# Reading a nanobody interface, one mutation at a time

The target is a peptidyl-prolyl cis-trans isomerase.

Target sequence: MENLTSPPPNVIDLSKKYSVTVHTSRGDFVIALVDPSVAPQTVNNFVYLAQNHFYDGLTFHRVVAGFVVQGGDPAGNGTGGPAYKLPDESNPSKWPRGTAGMASSAAGVSGSQFFITLGDAPFLATNGVYNHFGQVTSGMDVIDKIQAGDTMRSLDVSAS

Starting nanobody, numbered sequentially along the chain: QVQLVESGGGLVQAGGSLRLSCAASGFTFSNLVNAWYRQAPGKEREWVAAILPSPDDIKYADSVKGRFTISRDNAKNTVYLQMNSLKPEDTAVYYCYVIYEKPYWGQGTQVTVSA

Every structure and binding effect described here is inferred by computation, not observed in an experiment.

## 1. Tyrosine in place of Val33

Where does this mutant land relative to the reference, meaning the best design so far, here the starting nanobody?

Result: Far below it in predicted binding. The binder's Val33, in CDR1, rests against the target's Phe67 and Phe123, a good match of nonpolar surfaces. With tyrosine, no reliable complex emerges. Its ring probably needs more room than these two phenylalanines leave.

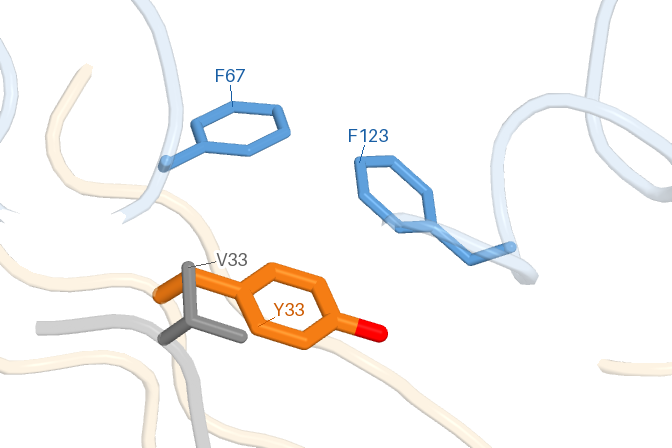
Tyrosine in place of Val33 beside the target's Phe67 and Phe123, with the old side chain gray, the new one orange and target residues blue. Throughout, dashed lines are the polar contacts of just the one model drawn; some don't hold up in repeat predictions, and the text doesn't count them.

## 2. Valine in place of Ile99

Compared with the reference, does this mutation improve predicted binding?

Result: No, it declines sharply. Ile99, in the binder's CDR3, lies against the target's Gly66, and the valine mutant has no dependable placement. Glycine lacks a side chain, so a partner must reach its backbone. Valine, one carbon smaller than isoleucine, may fall short.

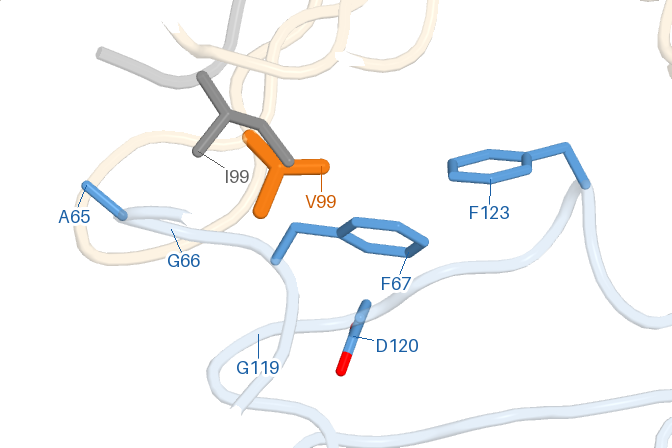
Valine in place of Ile99, near the target's Gly66, Phe67 and Phe123.

## 3. Histidine in place of Ala50

Does this mutation affect how the nanobody binds?

Result: It seems to: modelled binding weakens greatly. The methyl group of Ala50, in the binder's CDR2, touches the target's Phe123. With histidine, the docking becomes uncertain. A small residue at an interface does not always mark spare room, and alanine may be what lets Phe123 come so close.

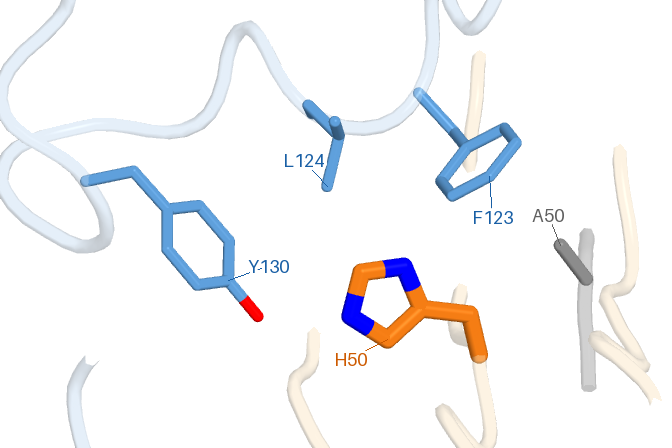
Histidine in place of Ala50, with the target's Phe123, Leu124 and Tyr130.

## 4. Arginine in place of Pro53

Does this mutant lose affinity for the target?

Result: Yes, a great deal of predicted affinity is lost. The binder's Pro53, in CDR2, nestles against the target's Val64 and Phe67 while its backbone hydrogen-bonds to Arg62. The mutant yields no trustworthy arrangement. Arginine likely loosens the loop and brings a positive charge close to that of Arg62.

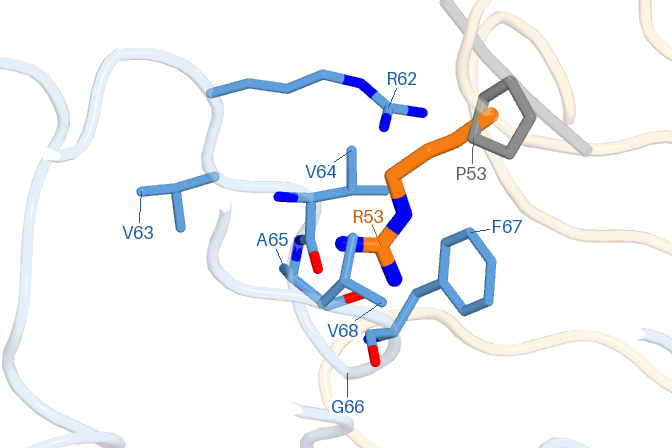
Arginine in place of Pro53, overlaid on the reference pose near the target's Arg62, Val64 and Phe67.

## 5. Asparagine in place of Ile99

Which direction does binding move with this mutation?

Result: Steeply downward, by prediction. Isoleucine's contact with the target's Gly66 gives way to an unresolved binding mode. Asparagine is polar and valine is not, yet both fare badly, suggesting that this spot needs isoleucine's shape as well as its nonpolar character.

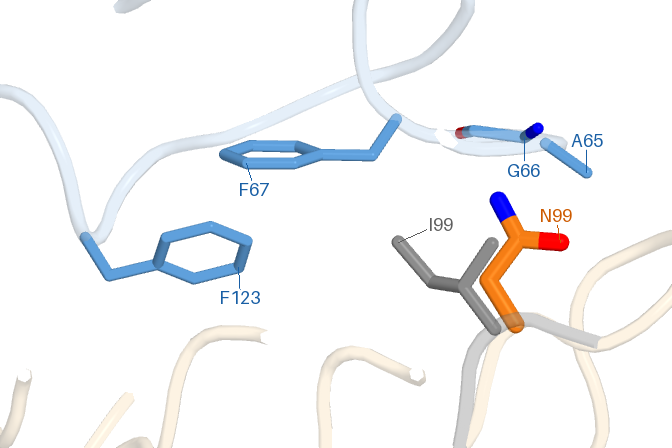
Asparagine in place of Ile99, overlaid on the reference pose near the target's Ala65, Gly66 and Phe67.

## 6. Lysine in place of Glu101

Where does this mutant land relative to the reference?

Result: Above it in predicted binding, and it becomes the new reference. Glu101, in the binder's CDR3, has no lasting contact with the target, while lysine just grazes the target's Ala65 and Gly66. So light a touch hardly explains the gain. Reversing the charge at the rim of the interface may help, but no salt bridge appears.

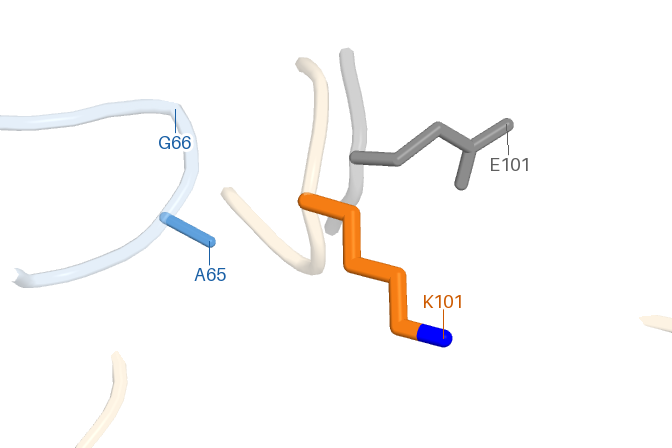
Lysine in place of Glu101, beside the target's Ala65 and Gly66.

## 7. Aspartate in place of Leu52

Does this mutation improve predicted binding over the reference, which now carries Lys101?

Result: No, it falls a long way. Leu52, in the binder's CDR2, leans on the target's Phe67 and Phe123. With aspartate, the nanobody finds no convincing position. It presumably loses leucine's close fit, and shielding a carboxylate from water against aromatic rings is costly.

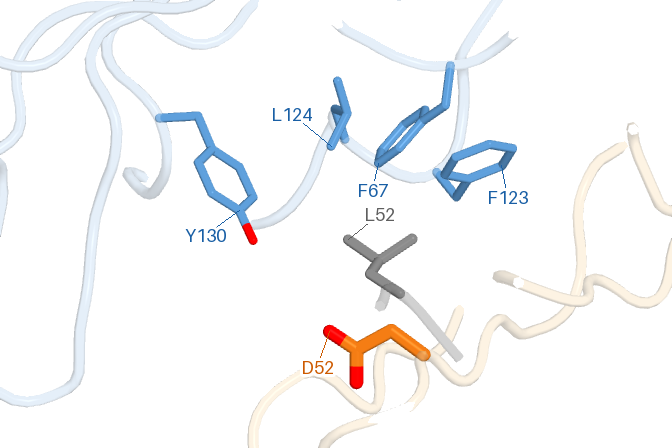
Aspartate in place of Leu52, overlaid on the reference pose near the target's Phe67 and Phe123.

## 8. Methionine in place of Leu52

Does this mutation affect how the nanobody binds?

Result: It seems to: computed binding is much weaker. Leucine's contacts with the target's Phe67 and Phe123 again give way to uncertain docking. Methionine is nonpolar and similar in volume, but unbranched and more flexible. Taken with aspartate, it suggests that leucine's branched shape matters here.

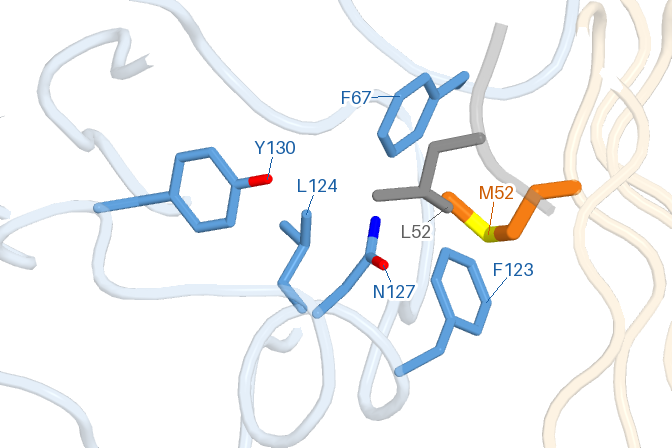
Methionine in place of Leu52, with the target's Phe67, Phe123 and Leu124.

## 9. Proline in place of Asp57

Does this mutant lose affinity for the target?

Result: No, it gains predicted affinity and takes over as the reference. Asp57, in the binder's CDR2, hydrogen-bonds to the target's Tyr130, whereas proline makes no steady contact. The binder's Lys59 also stops resting on Tyr130. These losses cannot explain an improvement. Proline may stiffen the loop in a useful shape, or removing a negative charge may help.

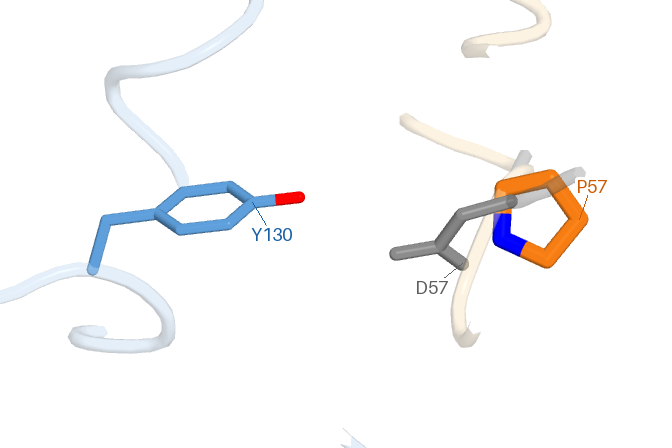
Proline in place of Asp57, near the target's Tyr130.

## 10. Tyrosine in place of Ala50

Which direction does binding move with this mutation?

Result: Far downward in the prediction. Where alanine touches only the target's Phe123, tyrosine also reaches Pro122 and hydrogen-bonds to the backbone of Asp120. But the nanobody shifts. Its Val33 leaves the target's Phe67 and Phe123 for Gly66, and its framework residue Trp47 loses Thr126. The binder's Leu52 and Lys59 pick up Phe67 and Phe123, respectively, apparently without making up the loss. A side chain can add contacts while spoiling its neighbors' fit.

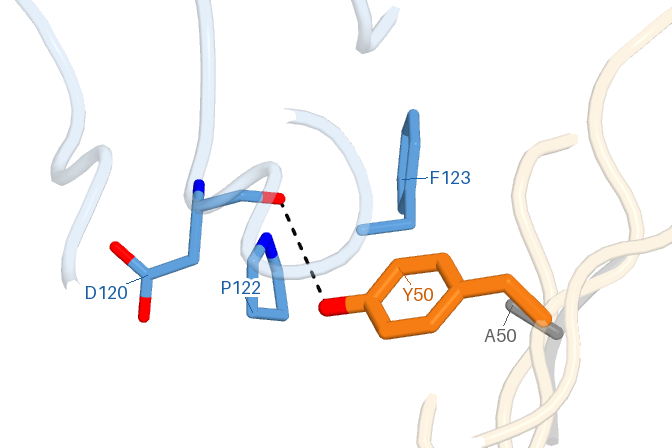
Tyrosine in place of Ala50 near the target's Asp120, Pro122 and Phe123, with the old binder laid onto the new pose.

## 11. Isoleucine in place of Val33

Where does this mutant land relative to the reference?

Result: Far below it in modelled binding. Valine fits against the target's Phe67 and Phe123, but isoleucine leaves the complex poorly defined. As with tyrosine, crowding is the likely cause, and here a single extra carbon seems enough.

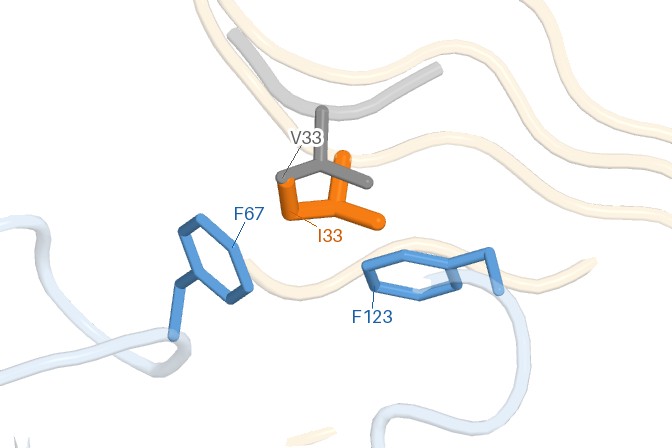
Isoleucine in place of Val33, beside the target's Phe67 and Phe123.

## 12. Arginine in place of Ala50

Compared with the reference, does this mutation improve predicted binding?

Result: No, it drops heavily. Alanine's contact with the target's Phe123 is replaced by no credible binding mode. Histidine, tyrosine and arginine differ in chemistry but all dwarf alanine, so size is the simplest shared explanation.

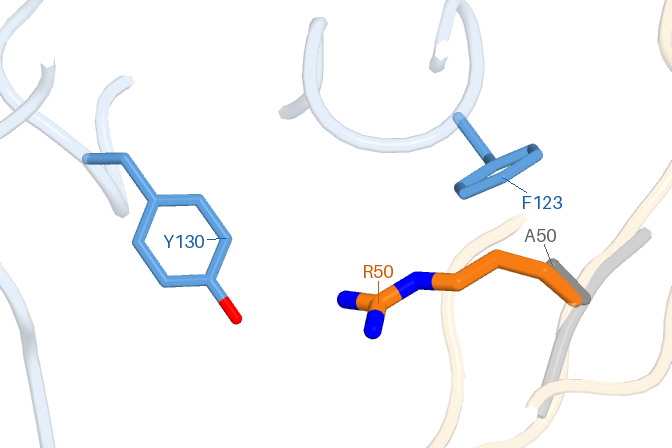
Arginine in place of Ala50, overlaid on the reference pose near the target's Phe123 and Tyr130.

## 13. Phenylalanine in place of Lys101

Does this mutation affect how the nanobody binds?

Result: It seems to: expected binding weakens severely. Lysine only brushes the target's Ala65 and Gly66, yet with phenylalanine the placement turns unreliable. The contacts do not account for so large an effect. This rim position may suit a flexible, positive side chain better than either an acid or a rigid ring.

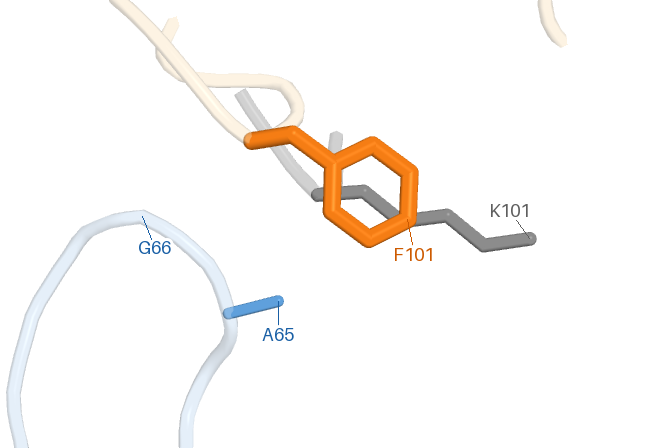
Phenylalanine in place of Lys101, beside the target's Ala65 and Gly66.

## 14. Methionine in place of Ser54

Does this mutant lose affinity for the target?

Result: No, predicted affinity rises, making it the new reference. Ser54, in the binder's CDR2, offers a hydrogen bond to the target's Tyr130. Methionine gives that up and settles among the target's Phe67, Phe115, Leu124 and Tyr130. Its long, pliable side chain appears to fill a hydrophobic pocket that serine is too short and polar to use.

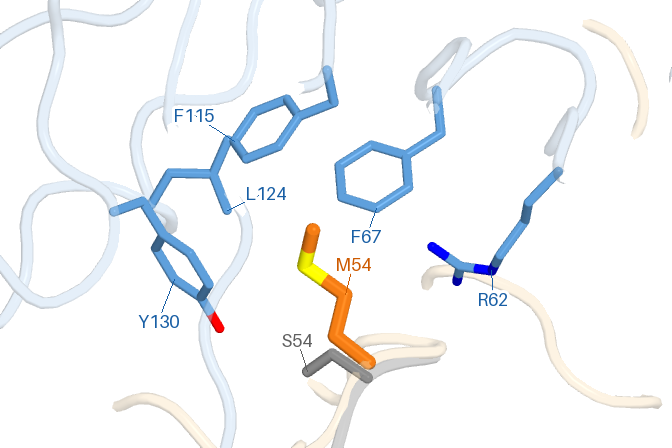
Methionine in place of Ser54, among the target's Phe67, Phe115, Leu124 and Tyr130.

## 15. Lysine in place of Ser30

Which direction does binding move with this mutation?

Result: Nowhere; predicted binding stays about flat, and the mutation is not kept. Neither residue at this CDR1 position holds a contact with the target. Elsewhere, the binder's Pro53 meets the target's Val64 and its Lys59 meets Tyr130, with no clear benefit. Added positive charge is evidently not helpful everywhere.

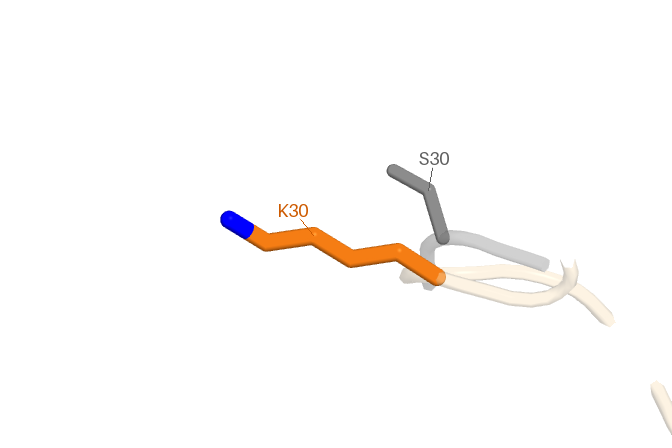
Lysine in place of Ser30, with no target residue near enough to draw.

## What this target wants from a binder

The best design is mutant 14, which carries Met54, Pro57 and Lys101. It is predicted to bind far better than the starting nanobody, with a confidently modelled interface.

Final sequence: QVQLVESGGGLVQAGGSLRLSCAASGFTFSNLVNAWYRQAPGKEREWVAAILPMPDPIKYADSVKGRFTISRDNAKNTVYLQMNSLKPEDTAVYYCYVIYKKPYWGQGTQVTVSA

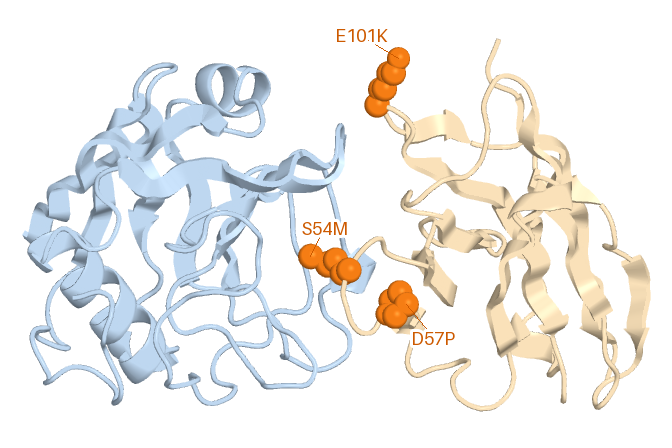
The final complex, with the target pale blue, the binder pale orange and the side chains that differ from the start shown as orange spheres.

The predictions favor a closely fitted nonpolar surface around the target's Phe67, on a strand, and Phe123, on a helix. The binder's Val33 touches both, while a small Ala50 and a branched Leu52 meet Phe123. Its Trp47 covers Pro122, Phe123 and Thr126, and its Ile99 reaches Gly66 and Phe67. The binder's Pro53 rests on Phe67 and hydrogen-bonds through its backbone to Arg62, while Pro55 touches Ser105.

They also favor a long hydrophobic side chain at binder position 54, where methionine reaches the target's Phe67, Phe115, Leu124 and Tyr130. At the rim, proline at binder position 57 and lysine at 101 are preferred to the original acids, for reasons the contacts leave open. The hydrogen bonds from positions 54 and 57 to Tyr130 appear dispensable.

The predictions argue against extra bulk at binder positions 33 and 50, charge at 52 and 53, a smaller or polar residue at 99, and phenylalanine at 101. Even conservative mutations fare badly at 33, 52 and 99, so in this core, shape seems to count as much as hydrophobicity.